Engineer: A binder at this site has to cover nonpolar side chains while satisfying the charges and backbone groups scattered among them. The target is an Lrp/AsnC family transcriptional regulator from the Stenosarchaea group, and the binder is a nanobody.

The target sequence is MTVAYVLCVVSSGTEKETLDKLSQYDGVTDSFIVYGEYDIVLKIEVDSTDELRKFMTDVVRNIPAIERTTTLITI

The starting nanobody is QVQLQESGGGLVQPGGSLRLSCAASGDTFLIIQMGWYRQAPGHQRELVAVKPARGEPDYTESVKGRFTISRDNARKMVYLQMNSLKPEDTAVYYCNAYVARYYYGREEEYAYWGQGTQVTVSS

Co-folded model of the target and the binder:
């Protein structure tokens, strides 16, 4: 079990659309639009860090509106 | 990438109940929707129930009020509780999952299917 928080900066005006895309996945257990340096916070629950990497490569990094991310993995 | 295994089928009398189970394995974190379809001999496979990861379930009209779909994400399971069964419910029931990935900025959906479990409702 791996729990991670992925903080996303997205293109202006794309926050809701991007949140809607990301929130549809079983692996995304919470998601929020936030104020501050980041625009979206995702809570991701997967079985391993390899699954986290796969979610990042197969979904997050391929959404053009997401300009950068920071990943925080819990211990 | 996703494997599905159904169980819980069998023979029941009209008015009886069965609970179907489907175990998901593999890249389950990419699942956006799970569901149940059925196919009777000589007929096309038809939708029974769907449950998106987020949102309310939906059912075909002939099973509304009798069937309930539910999910246990911790166990990677989807269930179909079938009550007040009728002979016309006789079919092979298939578990299904939709997975979404992005490829070159485009969302691509893939369907995965189980092998099926037989439900027979007869006197």
């Amino acid at each position: 079990m791996t729990v991670a928080y992925v903080l996303c900066v997205v293109s202006s005006g794309t926050e809701k659309e991007t949140l809607d895309k990301l929130s549809q996945y079983d692996g995304v257990t919470d998601s929020f639009i936030v104020y501050g340096e980041y625009d979206i916070v995702l809570k991701i629950e997967v079985d391993s860090t390899d699954e986290l990497r796969k979610f990042m490569t197969d979904v997050v990094r391929n959404i053009p509106a997401i300009e950068r991310t920071t990943t925080l993995i819990t211990i | 990438q996703v494997q599905l295994q159904e169980s819980g089928g069998g023979l029941v009398q009209p008015g009886g109940s069965l609970r179907l189970s489907c175990a998901a394995s593999g890249d389950t974190f990419l699942i956006i929707q799970m569901g149940w379809y059925r196919q009777a001999p000589g007929h096309q496979r038809e939708l029974v129930a769907v449950k998106p990861a987020r949102g309310e379930p939906d059912y075909t009209e002939s099973v509304k009020g009798r069937f309930t779909i539910s999910r246990d994400n911790a166990r990677k399971m989807v269930y179909l509780q079938m009550n007040s069964l009728k002979p016309e419910d006789t079919a092979v029931y298939y578990c299904n999952a939709y997975v979404a990935r992005y490829y070159y900025g485009r969302e691509e959906e893939y369907a995965y299917w189980g092998q099926g479990t037989q439900v027979t409702v007869s006197s």

Numbering runs sequentially along each chain, not by an antibody scheme. How do the two meet?

Analyst: All structures and binding outcomes here are computed rather than measured. In the binder's CDR1, F29 and L30 cover a patch that includes target Y25, V46 and F55. CDR2 sits by target D26, and CDR3 lies along target D58, V59, N62 and I63. From the binder's framework, R71 and K76 form salt bridges with target D26 and D47, respectively.

Engineer: The first step is D58E+R101S. Binder D58, in CDR2, has no steady contact, while R101 in CDR3 rests against the target's own D58. Could the pair weaken the interaction?

Analyst: Yes, it is predicted to weaken it, so the starting design remains the current lead. The variant cannot be placed reliably on the target. Losing a long, positive side chain beside an aspartate is a plausible cause, though the two substitutions are not separated.

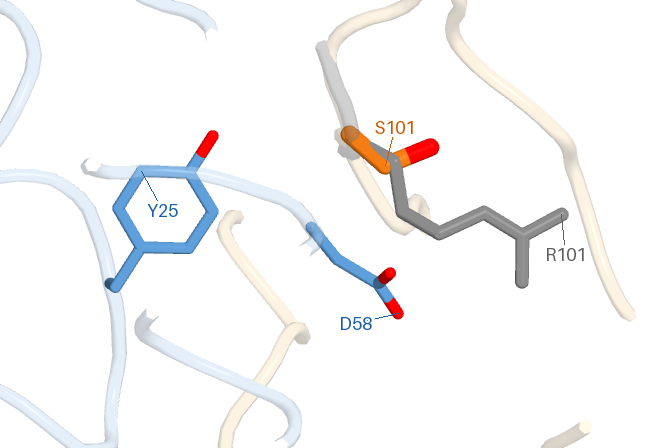
R101S is shown with target Y25 and D58, with the old side chain gray, the new one orange and target residues blue. Only one of the repeated predictions is pictured each time, with dashes for its possible hydrogen bonds; the description keeps to bonds found in a majority of the models.

Engineer: Y102 in CDR3 packs against target V59, N62 and I63, with backbone hydrogen bonds to target D58 and N62. Does Y102N make this a better binder?

Analyst: No, a worse one is predicted, with no dependable binding geometry. Asparagine keeps the backbone groups but probably cannot replace the ring's broad nonpolar surface.

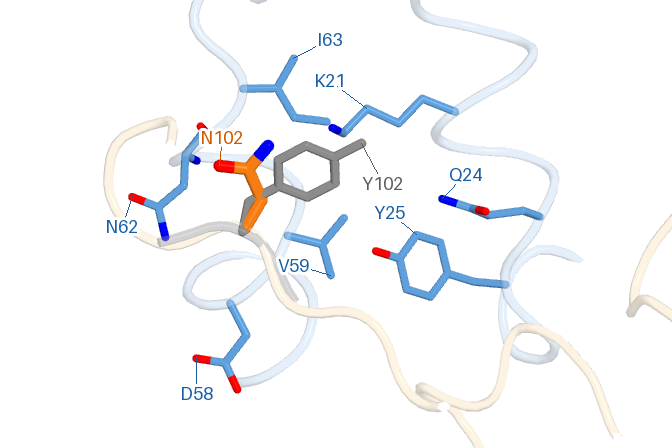
Y102N is shown with target K21, Q24, Y25, D58, V59, N62 and I63.

Engineer: Nearby, binder Y104 only grazes target N62. Does the Y104D variant bind more tightly than the current lead?

Analyst: No, less tightly in the prediction, and its placement is uncertain. So faint a contact does not explain the loss; the tyrosine may help shape CDR3.

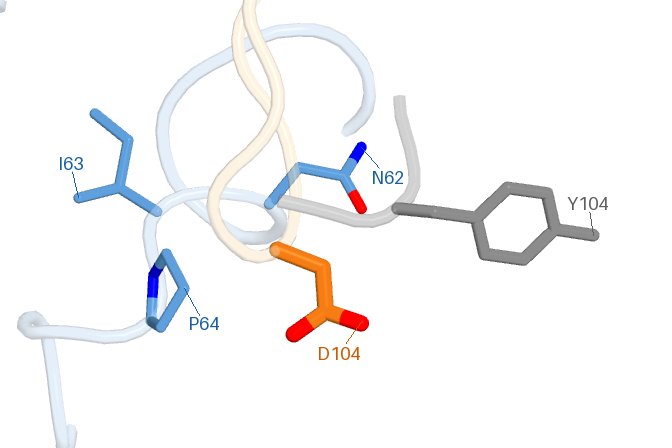
Y104D is overlaid on the earlier design's pose, with target N62, I63 and P64.

Engineer: In CDR1, D27 forms a salt bridge with target K54, and I31 meets target D26 through packing and a backbone hydrogen bond. Should D27N+I31T be avoided?

Analyst: Yes, predicted binding drops, and no clear arrangement emerges. Asparagine removes the charge facing the lysine, and threonine offers less packing surface. Either could be responsible.

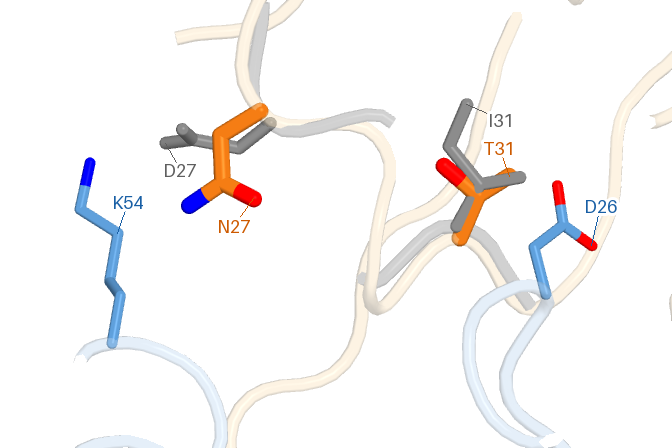
D27N and I31T are overlaid on the earlier design's pose, with target D26 and K54.

Engineer: R54 in CDR2 brushes target S23, and Y103 in CDR3 has no consistent partner. Suppose R54P+Y103N were present. Would the nanobody become a poorer binder?

Analyst: Yes, a poorer one is expected, with its position unresolved. The old contacts say little about why. Proline might distort CDR2, or the tyrosine might support its own loop.

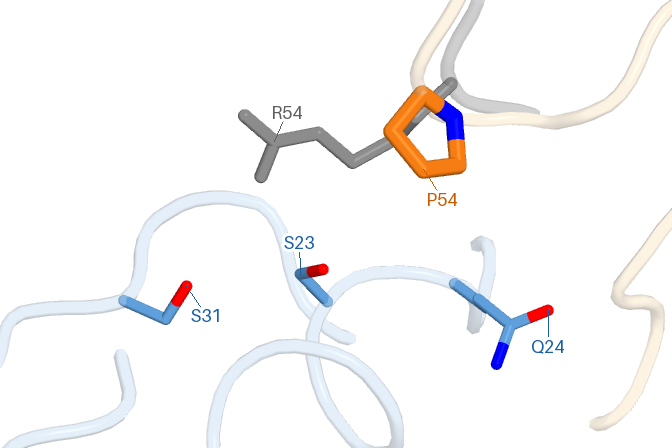
R54P is shown with target S23, Q24 and S31.

Engineer: A53 in CDR2 lies against target D26, while binder D58 has no lasting contact. Could A53S+D58E weaken the interaction?

Analyst: Unlikely; it is predicted to strengthen it, and both substitutions enter the current lead. S53 keeps the packing and adds hydrogen bonds to target D26 and the backbone of target Q24. Binder E58 still has no steady partner. A small hydroxyl beside two acceptors is an appealing explanation, but A53S is not assessed alone.

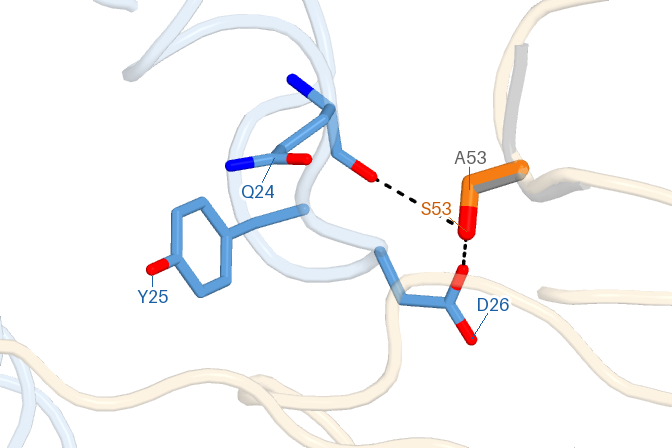
A53S is shown with target Q24, Y25 and D26.

Engineer: L30 in CDR1 now rests on target Y25, and binder Y102 still covers target V59, N62 and I63. Does L30V+Y102K make a better binder?

Analyst: No, the prediction is far worse, and it gives no trustworthy pose. Valine shortens one nonpolar side chain, and lysine replaces a ring with a flexible, charged chain. Packing could suffer in both loops.

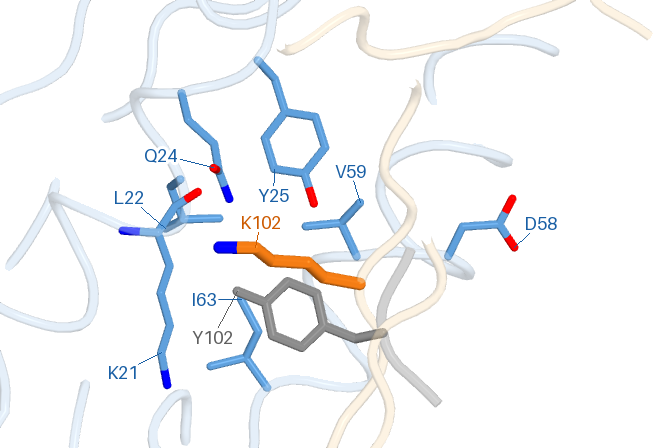
Y102K is overlaid on the earlier design's pose, with target K21, L22, Q24, Y25, D58, V59 and I63.

Engineer: Y98, near the start of CDR3, makes no sustained contact with the target. Does the Y98I variant bind more tightly than the current lead?

Analyst: Yes, more tightly as modelled, so Y98I is carried forward. Isoleucine makes no sustained contact either, so the contacts do not explain the gain. An indirect effect on the loop's shape is possible.

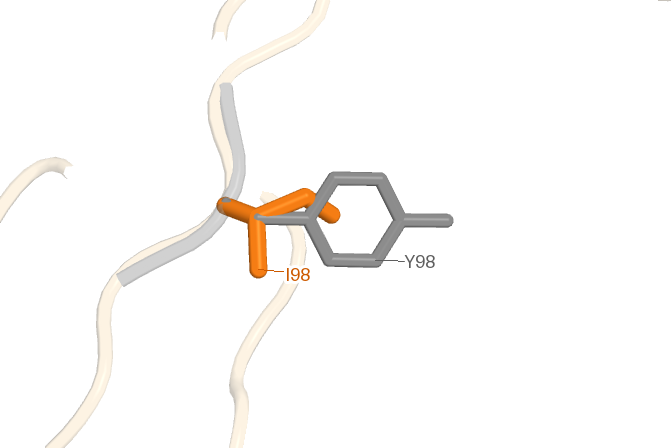
Y98I is shown with no target residue close enough to draw.

Engineer: Binder S53 hydrogen-bonds to target Q24 and D26, and binder Y102 keeps its place against target V59, N62 and I63. Should S53H+Y102F be avoided?

Analyst: Yes, computed binding drops sharply. The pose shifts, and neither new residue holds a contact. Binder F29 also loses its packing against target E51 and K54, as does binder I31 against target D26. Histidine may be too bulky for the serine's niche, or the tyrosine hydroxyl may matter.

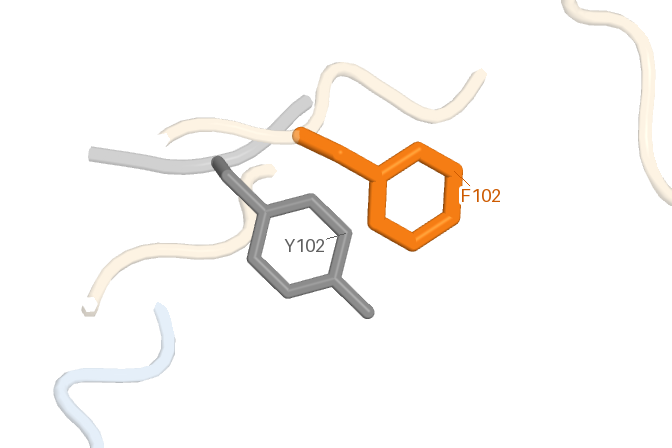
Y102F is shown with the two binders overlaid and no target residue close enough to draw.

Engineer: G26 in CDR1 just reaches target E51, and G105 in CDR3 shares a backbone hydrogen bond with target N62. Suppose G26V+G105Y were present. Would binding be poorer?

Analyst: Yes, it is predicted to be much poorer. The nanobody sits differently, with V26 lacking a stable contact and Y105 bonding to the backbone of target I73 and packing against target I75. Added bulk or lost glycine flexibility at either position may disfavor the original fit.

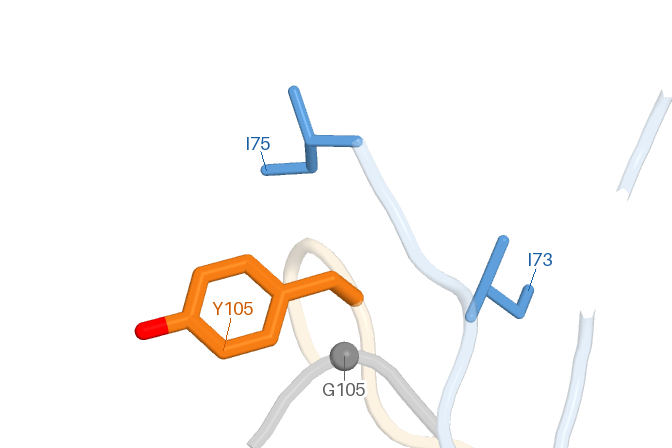
G105Y is shown with the two binders overlaid, beside target I73 and I75.

Engineer: F29 in CDR1 packs among target V46, E51, K54 and F55 and bonds to the backbone of target G27. Binder G105 has its backbone bond to target N62. Could F29M+G105D weaken the interaction?

Analyst: Unlikely; the modelled interaction is stronger, and this becomes the current lead. Both backbone bonds survive. M29 keeps target V46, E51 and F55, gives up target K54, and adds packing against target G27 and I44. D105 gains a salt bridge with target K21 and packs against target P64.

Flexible methionine may fit the nonpolar patch better than a rigid ring, while aspartate supplies a complementary charge. Their shares of the gain are unknown. One possible cost is that binder D27 now lies near target E51, which is also negative.

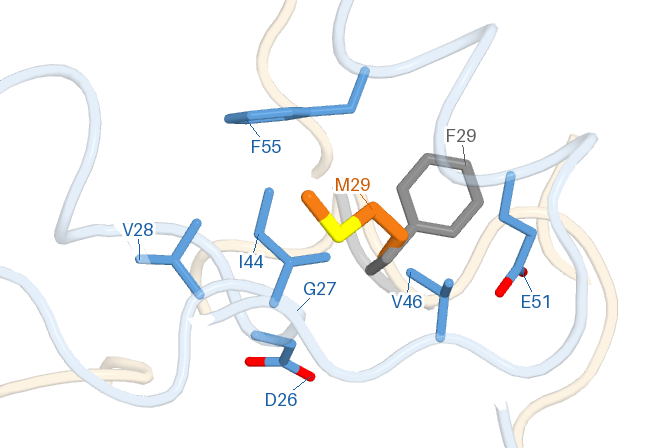
F29M is shown with target D26, G27, V28, I44, V46, E51 and F55.

Engineer: So binder D27 has a like-charged neighbor in target E51, as well as its salt bridge to target K54. Does D27Q make a better binder?

Analyst: No, a far worse one is predicted. The nanobody takes another pose, where Q27 has no regular partner. The attraction to the lysine probably matters more than the repulsion from the glutamate, although glutamine's extra length could also interfere.

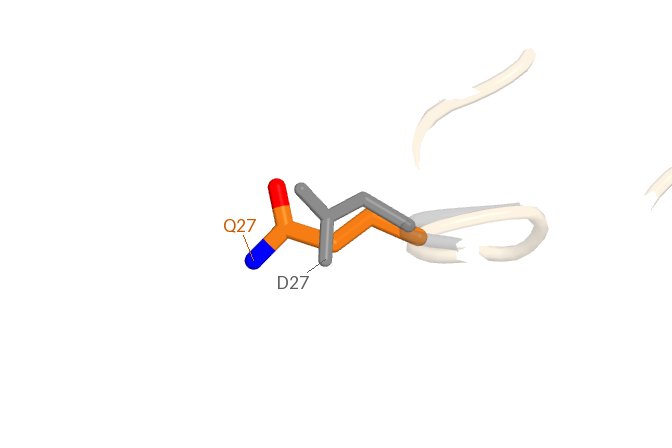
D27Q is shown with the two binders overlaid and no target residue close enough to draw.

Engineer: Binder L30 touches target Y25 and F55, and binder Y102 now packs against target K21 as well as V59, N62 and I63. Does the L30F+Y102R variant bind more tightly than the current lead?

Analyst: No, it is expected to bind less tightly. F30 leaves target Y25 and lies against target K54, F55, D58 and V59. R102 keeps the backbone bonds and the contact with target I63, but brings positive charge near target K21, whose salt bridge with binder D105 disappears. Packing is also lost between binder D27 and target K54, and between binder M29 and target I44. Repulsion and a crowded CDR1 may both contribute.

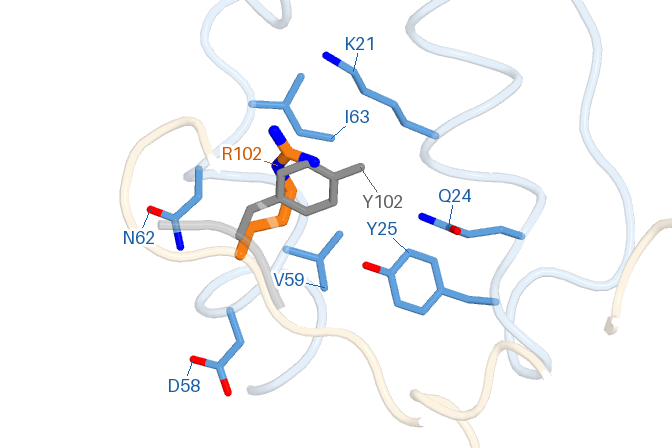
Y102R is shown with target K21, Q24, Y25, D58, V59, N62 and I63.

Engineer: T28 in CDR1 makes a hydrogen bond from its backbone to target E51. Should T28N be avoided?

Analyst: Yes, predicted binding falls steeply. The pose changes, and N28 has no persistent contact. Asparagine could in principle make the same backbone bond, so threonine's branched side chain or its hydroxyl may be helping to organize CDR1.

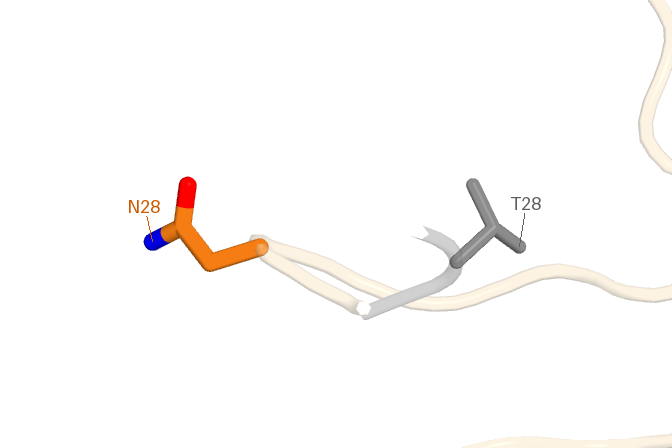
T28N is shown with the two binders overlaid and no target residue close enough to draw.

Engineer: Binder Y102 spans target K21, V59, N62 and I63, while binder Y104 skims target N62. Suppose Y102I+Y104L were present. Would this be a poorer binder?

Analyst: Yes, a much poorer one by prediction. I102 retains the backbone bonds and most packing partners, but not target K21, and L104 has no steady contact. Binder D105 loses both its salt bridge to target K21 and its backbone bond to target N62. Nonpolar character alone seems insufficient; one or both tyrosines may position the rest of the loop.

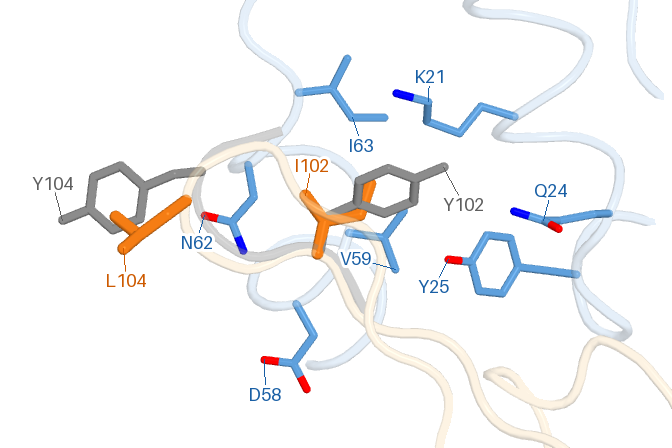
Y102I and Y104L are shown with target K21, Q24, Y25, D58, V59, N62 and I63.

Engineer: Binder T28 bonds to target E51, and binder D105 engages target K21, N62 and P64. Could T28V+D105H weaken the interaction?

Analyst: Yes, it is predicted to weaken it greatly. V28 only brushes target D26 and E51. H105 touches target P64 and bonds to the backbone of target N62, but makes no salt bridge. Binder R54 gains a bond to the backbone of target S23, and binder D27 no longer sits close to target E51, yet these changes do not compensate. Losing the threonine hydroxyl, the aspartate charge or both may be the cause.

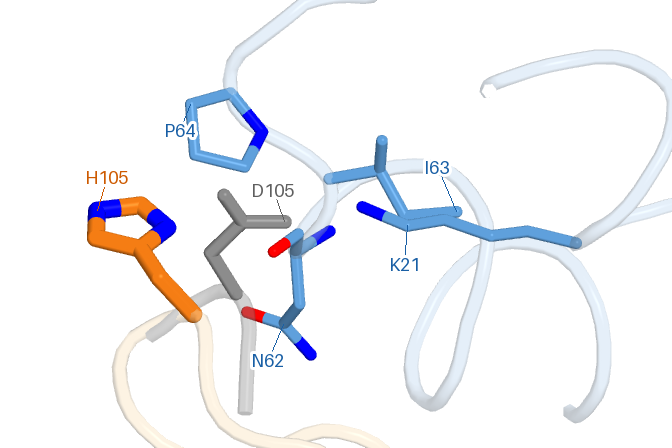
D105H is shown with target K21, N62, I63 and P64.

Engineer: Binder I31 packs against target D26 and bonds to its backbone, and binder Y102 lies among target K21, V59, N62 and I63. Does I31M+Y102D make a better binder?

Analyst: No, the computed result is far worse. M31 preserves the old contacts. D102 keeps the backbone bonds but loses target I63, and both it and binder E107 form salt bridges with target K21. Meanwhile binder D105 loses its hold on target K21, N62 and P64. The new charge pairs seem a poor exchange for that network, though an effect of methionine cannot be excluded.

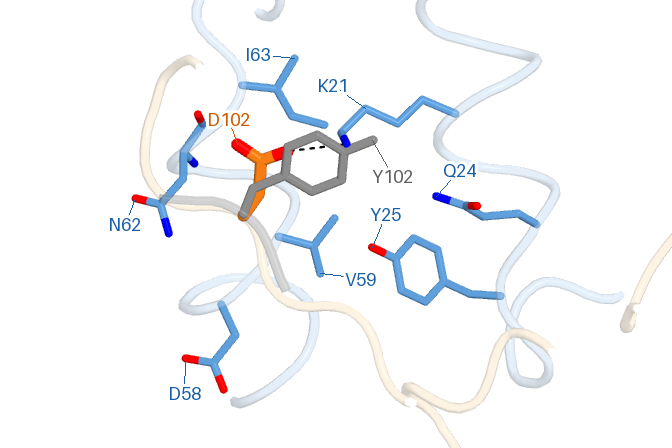
Y102D is shown with target K21, Q24, Y25, D58, V59, N62 and I63.

Engineer: Binder L30 rests on target Y25 and F55, and binder D105 pairs with target K21 beside target N62 and P64. Does the L30I+D105Q variant bind more tightly than the current lead?

Analyst: No, much less tightly as modelled. In an altered pose, I30 has no firm contact, while Q105 bonds to the backbone of target I73 and packs against target I75. Isoleucine's different branching may fit the aromatic pair poorly, and neutral glutamine cannot supply the salt bridge.

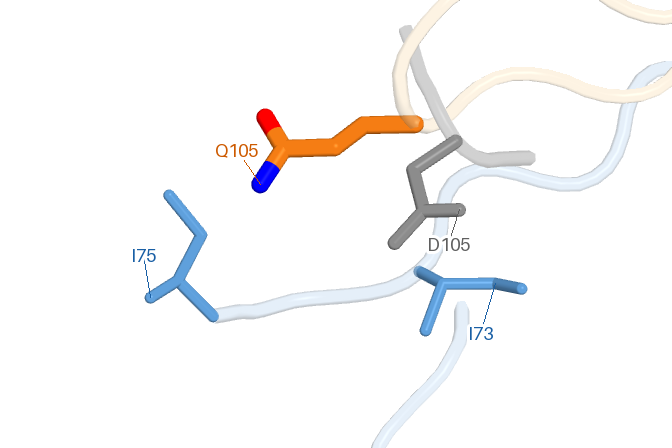
D105Q is shown with the two binders overlaid, beside target I73 and I75.

Engineer: With binder I31 against target D26, and binder D105 against target K21, N62 and P64, should I31V+D105L be avoided?

Analyst: Yes, expected binding drops a long way. The nanobody adopts a different placement, leaving V31 without a steady partner. L105 bonds to the backbone of target I73 and packs against target I73 and I75. Loss of the negative charge is again a reasonable suspect, but the shorter valine could contribute.

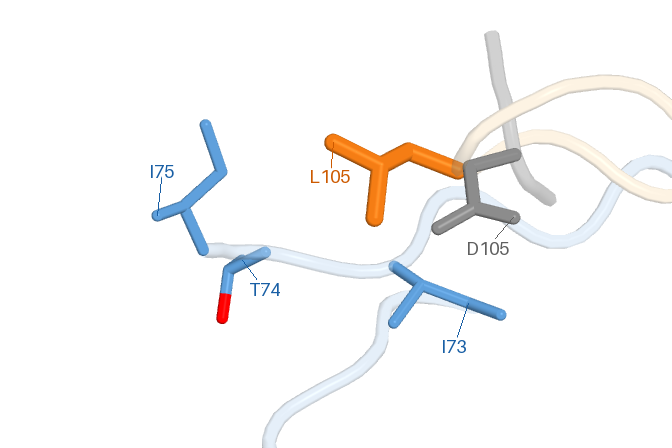
D105L is shown with the two binders overlaid, beside target I73, T74 and I75.

Engineer: Which design comes out best overall?

Analyst: The one carrying F29M+A53S+D58E+Y98I+G105D. It is predicted to bind far better than the starting nanobody, and its interface is modelled with confidence.

Its sequence is QVQLQESGGGLVQPGGSLRLSCAASGDTMLIIQMGWYRQAPGHQRELVAVKPSRGEPEYTESVKGRFTISRDNARKMVYLQMNSLKPEDTAVYYCNAIVARYYYDREEEYAYWGQGTQVTVSS

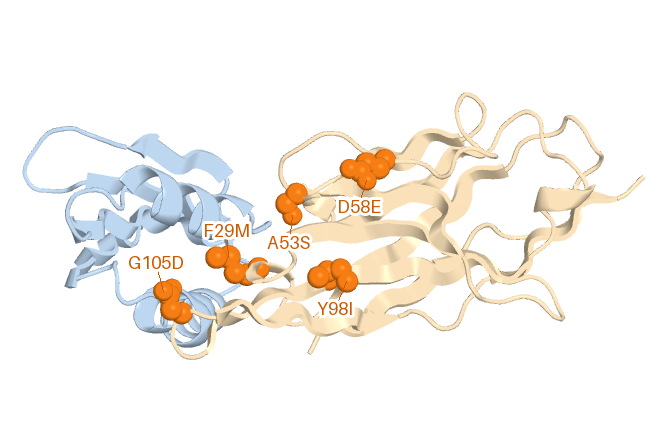
The whole final complex is shown with the target pale blue, the binder pale orange and side chains that differ from the start as orange spheres.

Engineer: What does this target want from a binder?

Analyst: The predictions favor nonpolar packing bordered by matched charges and backbone hydrogen bonds. In CDR1, that means flexible M29 against target I44, V46 and F55, L30 against target Y25 and F55, and I31 along target D26. They also favor an acid at binder position 27 for target K54 and threonine at position 28; a lone substitution at either brings a large predicted loss.

In CDR2, small, polar S53 suits target Q24 and D26. In CDR3, the preferred arrangement has Y102 across target V59, N62 and I63, with acidic D105 facing target K21. Positive binder residues R71, K76 and R101 meet target D26, D47 and D58, respectively. Binder I98 and Y104 are favored despite little direct contact, whereas the support for M29, S53, E58 and D105 comes only from paired substitutions.

The predictions argue against replacing binder Y102, removing the acids at binder positions 27 and 105, or assuming that a residue with few contacts is free to change. They favor new contacts that leave the existing ones around them largely in place.